The target is an ArsR family transcriptional regulator from Bacillota, with this sequence: MDERLCSMEAEFFKALAHPTRVRILKHLKEGEKCVCEFTEDLDIEQSNMSQHLAILRKQNIVGCRKEGLKVIYKVNYPQIYEILNLVEDILVSQVNETLSLLNKRNKGKGGE

Our starting design is a minibinder of 64 residues: SNLTPAEFAQTARMVRNLESALSQARRIRAQADPGDTDYRAAIEALISRIEDMLRFLYALLASN

Predicted starting complex, target first:
Amino acid sequence: MDERLCSMEAEFFKALAHPTRVRILKHLKEGEKCVCEFTEDLDIEQSNMSQHLAILRKQNIVGCRKEGLKVIYKVNYPQIYEILNLVEDILVSQVNETLSLLNKRNKGKGGE
Amino acid sequence: SNLTPAEFAQTARMVRNLESALSQARRIRAQADPGDTDYRAAIEALISRIEDMLRFLYALLASN
């Protein structure tokens, strides 16, 4: 019934599922950037960078255009940052849950 | 730096929550039984995770 939609959503999430691609998106939050800026700012080899940008572009998460010899990238959907923020909120919640469990174990252990 | 005021405030709140968690984890580490190696390893892993998260969030706030 909704298997096609689930597959489309899964492919979208696969495009995000790499630390380098998350770093690229966060770097683009400041505005459009050329590929040369990515390699310098993120300390990532150019061929590796090009592969990651292609993955993001295939899902239309980023767009690009040429300006002379430069290729300029931008994020097409600012909503992507809301998704990243929610993931960060979940990570903080997991931290607080772990802390709570460790604190209870310490108090429960008492003298041992 | 394209954080809206609301996004900046939310990020700052995350930092405060994580700083509080880090302080608590360090206190638990200081009081933990030296012989309970599994418990101490779990505390160290948590501290390391919090420190990694804070490093990123501080950089994000500084760039805004």

The site is helical. Most of it runs from target N85 to K109, with a hydrophobic stretch of L91, V92, V95, L99 and L102 between the acidic E88 and D89 and the basic R105 and K109. Target K26, K29 and E30 form a neighbouring patch. The binder meets this surface with two helices and their adjoining loops.

All the structures and binding effects here come from computer prediction, and none is measured. Each candidate makes one replacement in the parent sequence, meaning the best design so far, and is compared with it.

## Candidate 1: Q31L

We begin in binder helix 1, where Q31, which grazes target N106, becomes leucine. The replacement is predicted to be harmless. Leucine stays just as peripheral, and binder M53 loses contact with target V92 at no apparent cost. As with any tie, we keep the parent sequence.

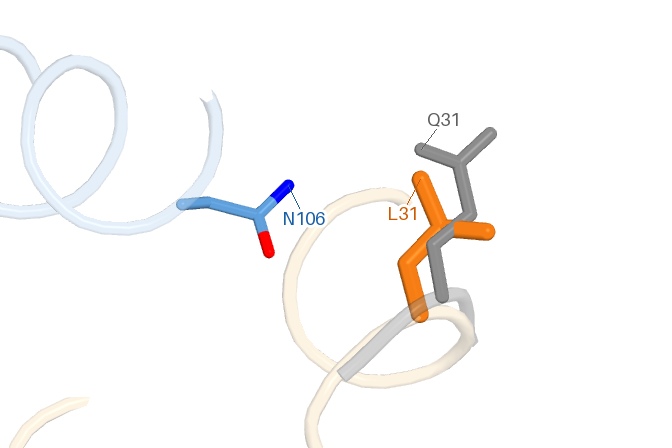
Q31L beside target N106, with the old side chain in gray, the new one in orange and target residues in blue. Dashes in these pictures mark polar contacts in a single prediction; only those that persist from model to model count as bonds in the text.

## Candidate 2: A25F

Binder A25, in helix 1, just reaches target L99. With phenylalanine there, the candidate comes out far behind in the prediction and is dropped. It has no reliable bound arrangement, so we can only infer that the large, rigid ring does not fit.

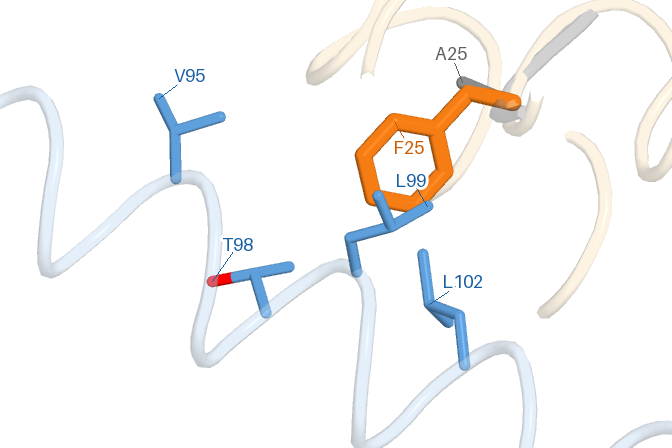
A25F laid onto the parent's pose, with target V95, T98, L99 and L102.

## Candidate 3: I43S

In binder helix 2, serine replaces I43, which brushes target L102. The prediction is essentially unchanged. Serine keeps that faint contact while binder I28 settles against L102, suggesting that little depends on the bulk of I43.

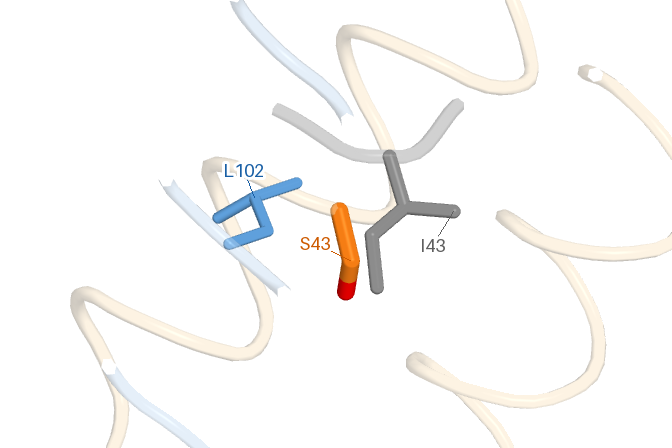
I43S near target L102.

## Candidate 4: L46V

Binder L46, in helix 2, rests against target V95, T98 and L99. Shortening it to valine is predicted to be harmful, so leucine stays. The binder can no longer be placed with confidence; perhaps valine cannot reach far enough to fill this part of the interface.

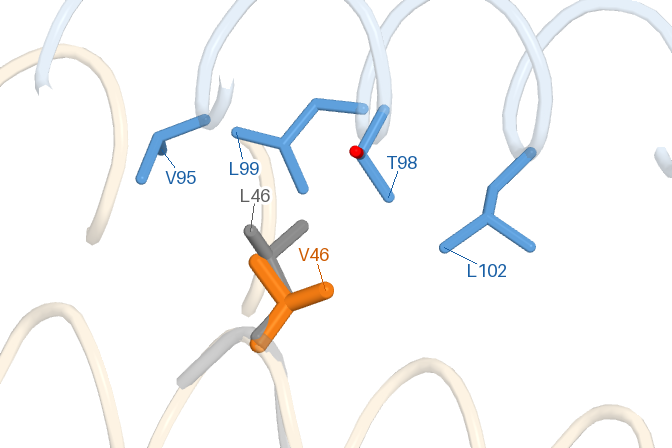
L46V with target V95, T98, L99 and L102.

## Candidate 5: M14R

Back in helix 1, arginine replaces binder M14, which lies against target E88. This candidate comes out far ahead in the prediction and becomes the parent sequence.

R14 forms salt bridges with target E88 and D89, hydrogen bonds to both the side chain and backbone of N85, and leans on V92. Binder M53 also gains contact with target V95. The likely reason for the gain is that arginine offers this acidic patch a positive charge and hydrogen bond donors, both absent from methionine's side chain.

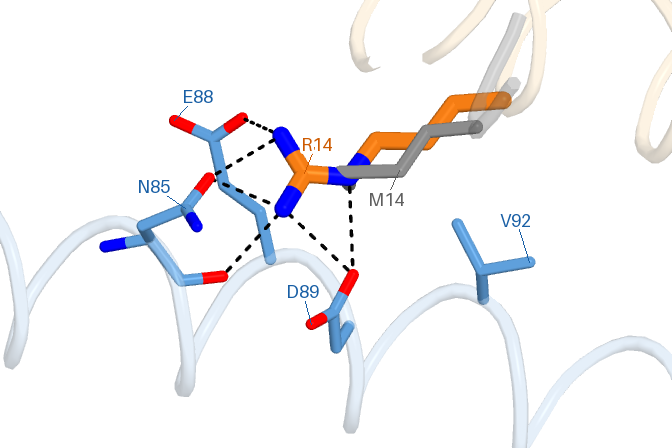
M14R among target N85, E88, D89 and V92.

## Candidate 6: I28L

Binder I28, in helix 1, contacts target N103. Its isomer leucine comes out level in the prediction and is not kept. L28 spreads across target L102, N103 and N106, while binder M53 loses target V95. Touching more residues does not necessarily improve a design.

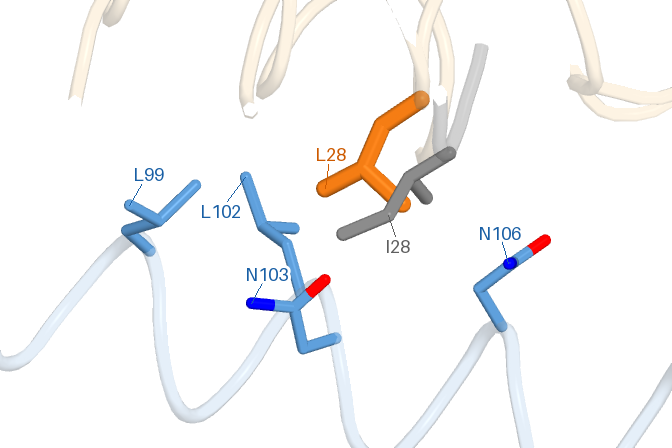
I28L with target L99, L102, N103 and N106.

## Candidate 7: N17I

Isoleucine now replaces binder N17, a helix 1 residue hydrogen bonded to target N96. The predicted effect is neutral, and asparagine stays. I17 sits against target V92 instead, so a hydrophobic contact may be compensating for the lost polar one.

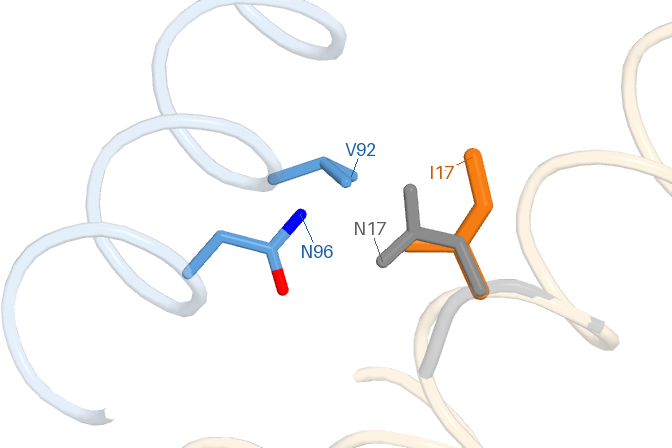
N17I near target V92 and N96.

## Candidate 8: R14L

Binder R14, which engages target N85, E88, D89 and V92, becomes leucine. The candidate falls behind in the prediction, and we keep arginine.

Leucine merely rests on target E88, as methionine does. Elsewhere, binder E7 gains packing against target K29, but binder N17, D36 and M53 lose their links to target N96, K109 and V92, respectively. With both nonpolar residues trailing arginine, its charge and hydrogen bonding probably make the difference.

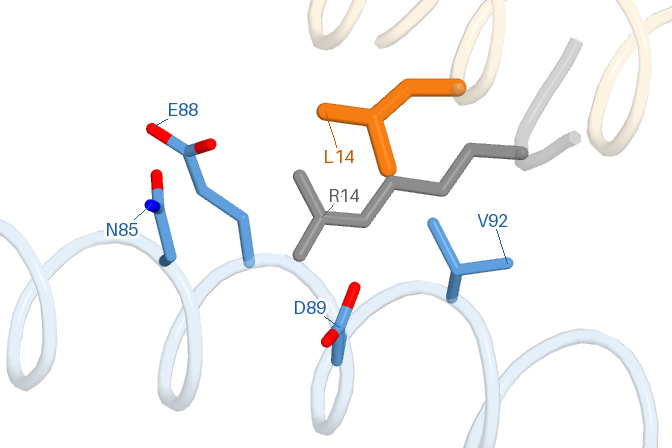
R14L among target N85, E88, D89 and V92.

## Candidate 9: N2R

In the binder's opening loop, N2 lies against target E30. Arginine here is predicted to be harmless, and the parent sequence stands. R2 only skims target K29 and E30, so an opposite charge nearby does not guarantee a salt bridge.

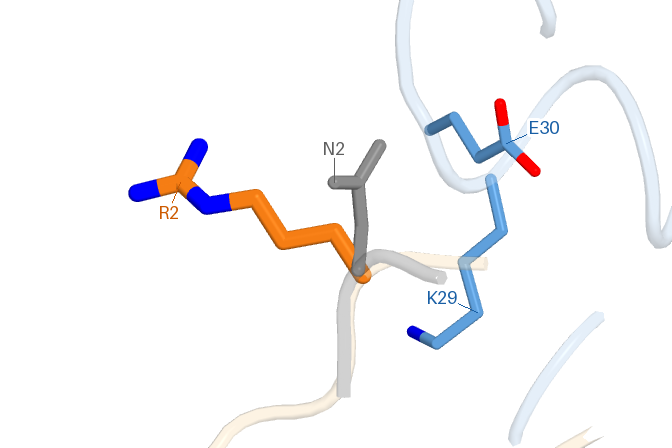
N2R beside target K29 and E30.

## Candidate 10: D36Q

Binder D36, in the loop between the helices, makes salt bridges with target R105 and K109. Replacing it with glutamine leaves the prediction about where it is. Both bridges disappear, leaving a glancing contact with K109. They may be worth little because water competes for exposed charges.

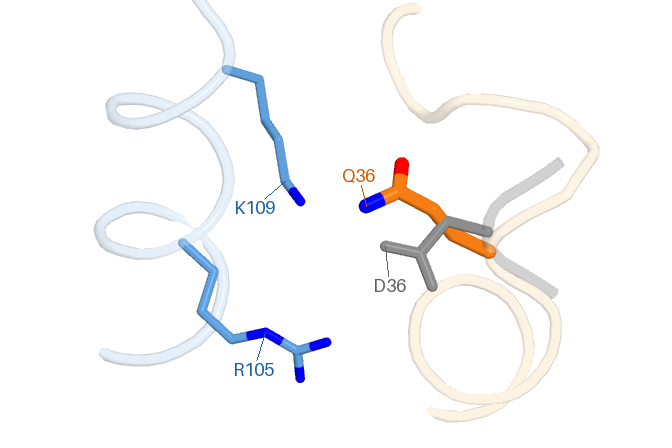
D36Q with target R105 and K109.

## Candidate 11: Y39T

Binder Y39, in helix 2, covers target L102, R105 and N106 and hydrogen bonds to the L102 backbone. With threonine in its place, the candidate ties in the prediction and is set aside.

T39 hydrogen bonds to target R105, and binder A42 and I43 close against target L102. Binder D36 loses its bridge to R105, and binder M53 its contact with target V95. The neighbours appear able to make up for the missing ring.

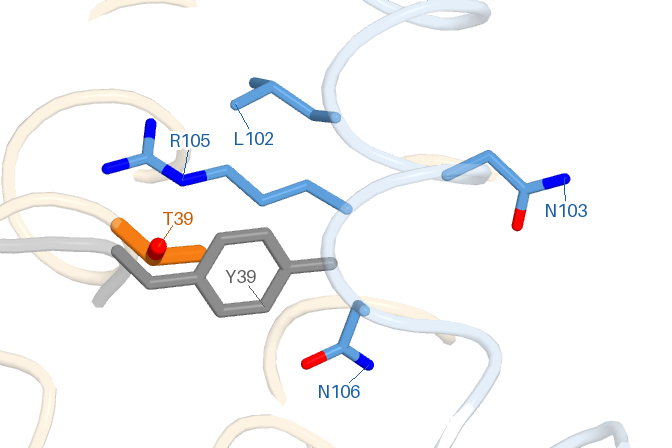
Y39T with target L102, N103, R105 and N106.

## Candidate 12: I50K

Further along helix 2, lysine replaces binder I50, which sits on target V95. This is predicted to be very harmful, and isoleucine stays. No dependable model of the complex emerges. A plausible cause is the cost of burying a charge against the target's hydrophobic stretch.

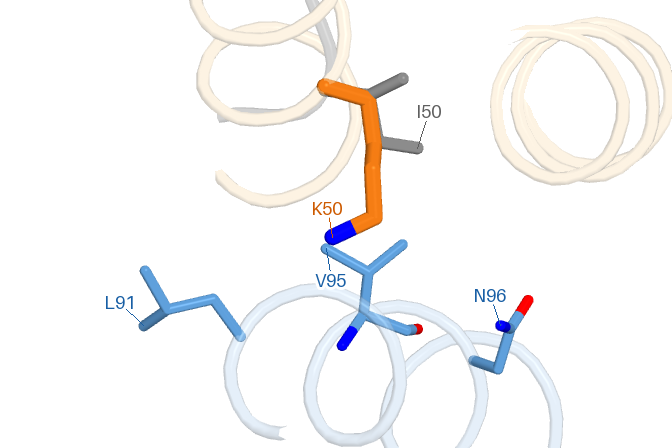
I50K laid onto the parent's pose, with target L91, V95 and N96.

## Candidate 13: A25I

We return to binder A25 and its slight contact with target L99, this time with isoleucine. The candidate comes out even in the prediction, so alanine remains. I25 nestles against target L99 and L102 without evident benefit. The position seems to have room for a branched side chain, though not for phenylalanine's ring.

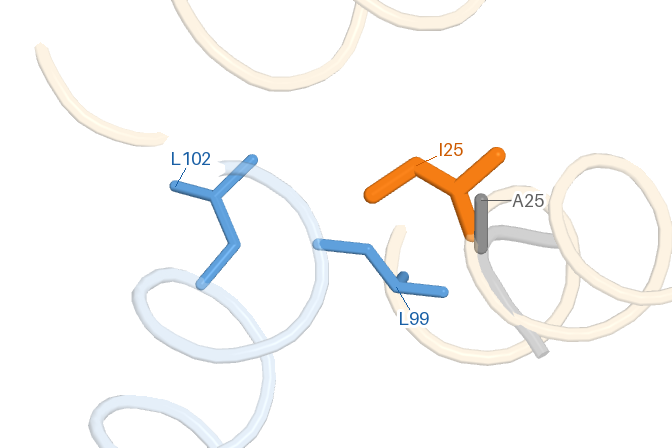
A25I beside target L99 and L102.

## Candidate 14: F56Y

Binder F56, late in helix 2, scarcely meets target K26. Tyrosine is predicted to be helpful here, and it joins R14 in the parent sequence. Y56 both lies against K26 and hydrogen bonds to it. The added hydroxyl probably gives the lysine a polar partner while the ring supplies a surface to rest on.

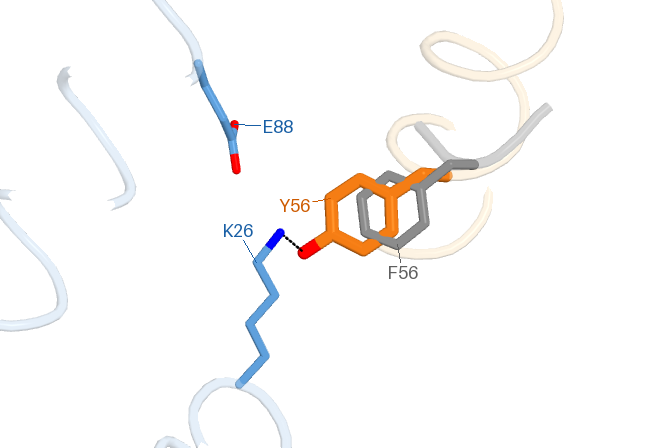
F56Y with target K26 and E88.

## Candidate 15: Q31E

In this parent sequence, binder Q31 hydrogen bonds to target N106. Changing it to glutamate makes no real difference to the prediction, so glutamine stays. E31 keeps the bond, presumably because either side chain can accept one from asparagine.

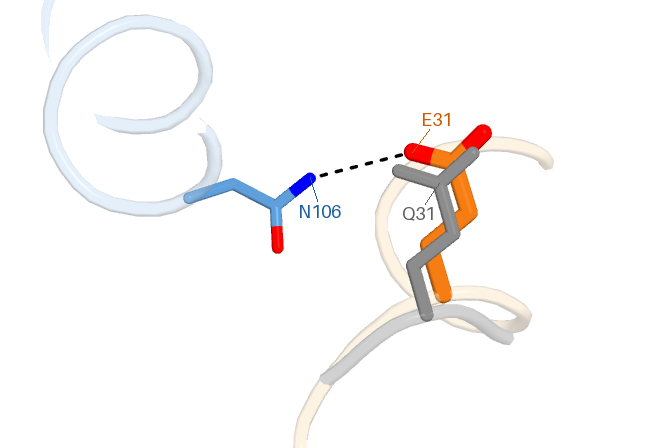
Q31E next to target N106.

## Candidate 16: L46M

Methionine replaces binder L46, which now contacts target V95, T98, L99 and L102. The candidate comes out behind in the prediction and is discarded. M46 keeps V95, T98 and L99 but misses L102, a small difference that may not explain the result. Since valine also trails, leucine's particular shape seems to matter.

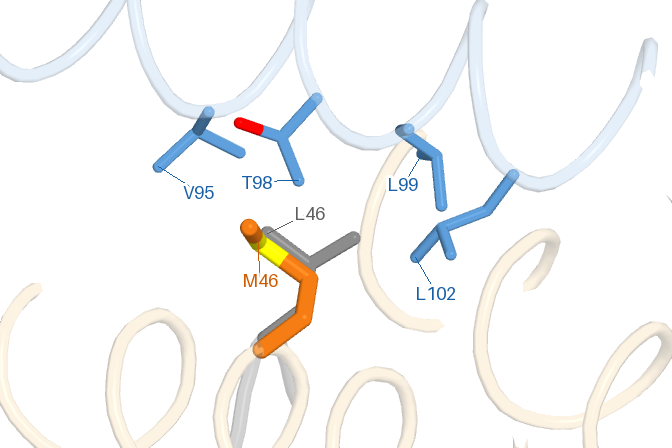
L46M with target V95, T98, L99 and L102.

## Candidate 17: A42M

Binder A42, in helix 2, is at the edge of contact with target L102. Extending it to methionine is predicted to be harmless, with no gain to carry forward. M42 does reach L102 properly, but ordering a flexible side chain may offset that benefit.

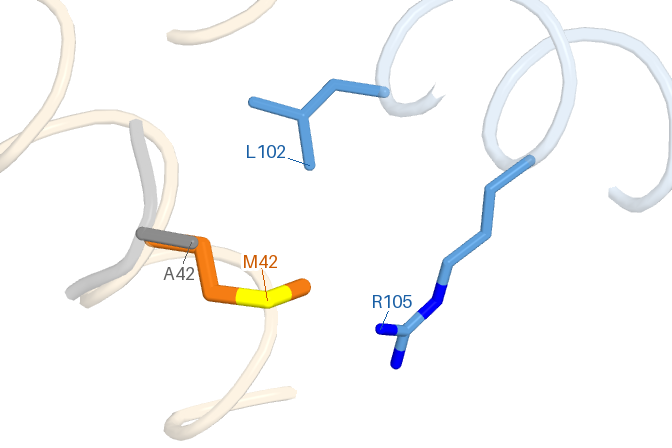
A42M near target L102 and R105.

## Candidate 18: P34E

Glutamate replaces binder P34, a loop residue with no lasting target contact. The prediction holds steady, as does the parent sequence. E34 finds no partner either. Binder L46 loses target L102 here without penalty, another reason to doubt that this contact alone explains L46M.

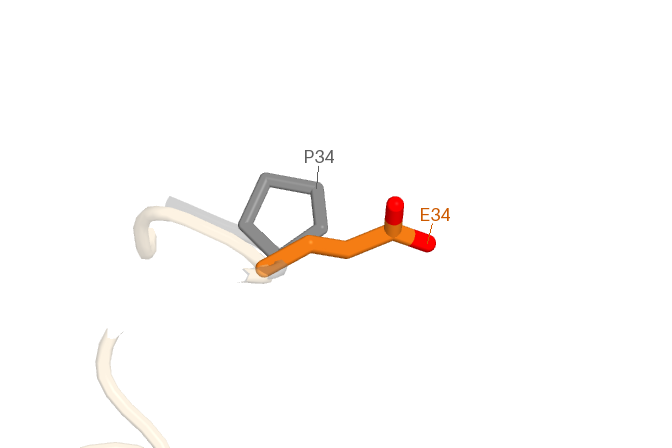
P34E, with no target residue close enough to be drawn.

## Candidate 19: L57Y

Binder L57, in helix 2, lightly touches target E88. With tyrosine there, the candidate comes out ahead in the prediction, and we keep it. Y57 lies against E88 and hydrogen bonds to it. Its longer reach and hydroxyl donor likely suit the carboxylate better than leucine's nonpolar tip.

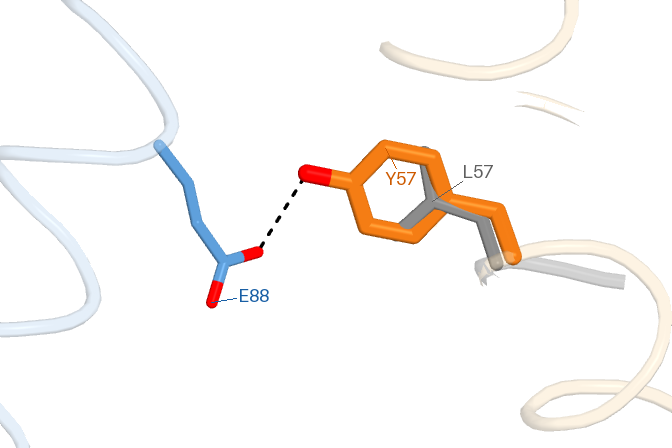
L57Y beside target E88.

## What the predictions favor

The best design overall carries M14R, F56Y and L57Y. It comes out far ahead of the start in the prediction, with a confidently modelled interface, and its sequence is: SNLTPAEFAQTARRVRNLESALSQARRIRAQADPGDTDYRAAIEALISRIEDMLRYYYALLASN

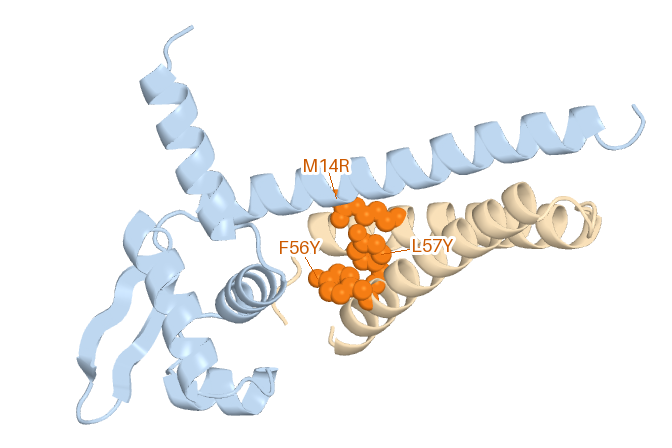
The whole final complex, with the target in pale blue, the binder in pale orange and the side chains that differ from the start as orange spheres.

In the middle of this site, the predictions favor closely fitted hydrophobic side chains. Binder L18, L46, I50 and M53 cover the target stretch from L91 to L99, although L18 and M53 are not tested here. Leucine is preferred at binder position 46 over both valine and methionine. Lysine at position 50 and phenylalanine at position 25 carry the largest predicted penalties, which argues against buried charge and oversized rings near this core.

Toward the target's basic end, the predictions are permissive. The single replacements at binder positions 28, 31, 34, 36, 39, 42 and 43 change little, even when contacts appear or vanish. The same holds elsewhere for positions 2 and 17.

The predicted gains come from giving the target's charged residues at the other end suitable partners. That means arginine at binder position 14, in preference to a nonpolar residue, for target N85, E88 and D89, and tyrosines at binder positions 56 and 57 for target K26 and E88. Overall, the predictions favor a snug hydrophobic core, bordered at this end by side chains that can reach the target's charges and hydrogen bond to them.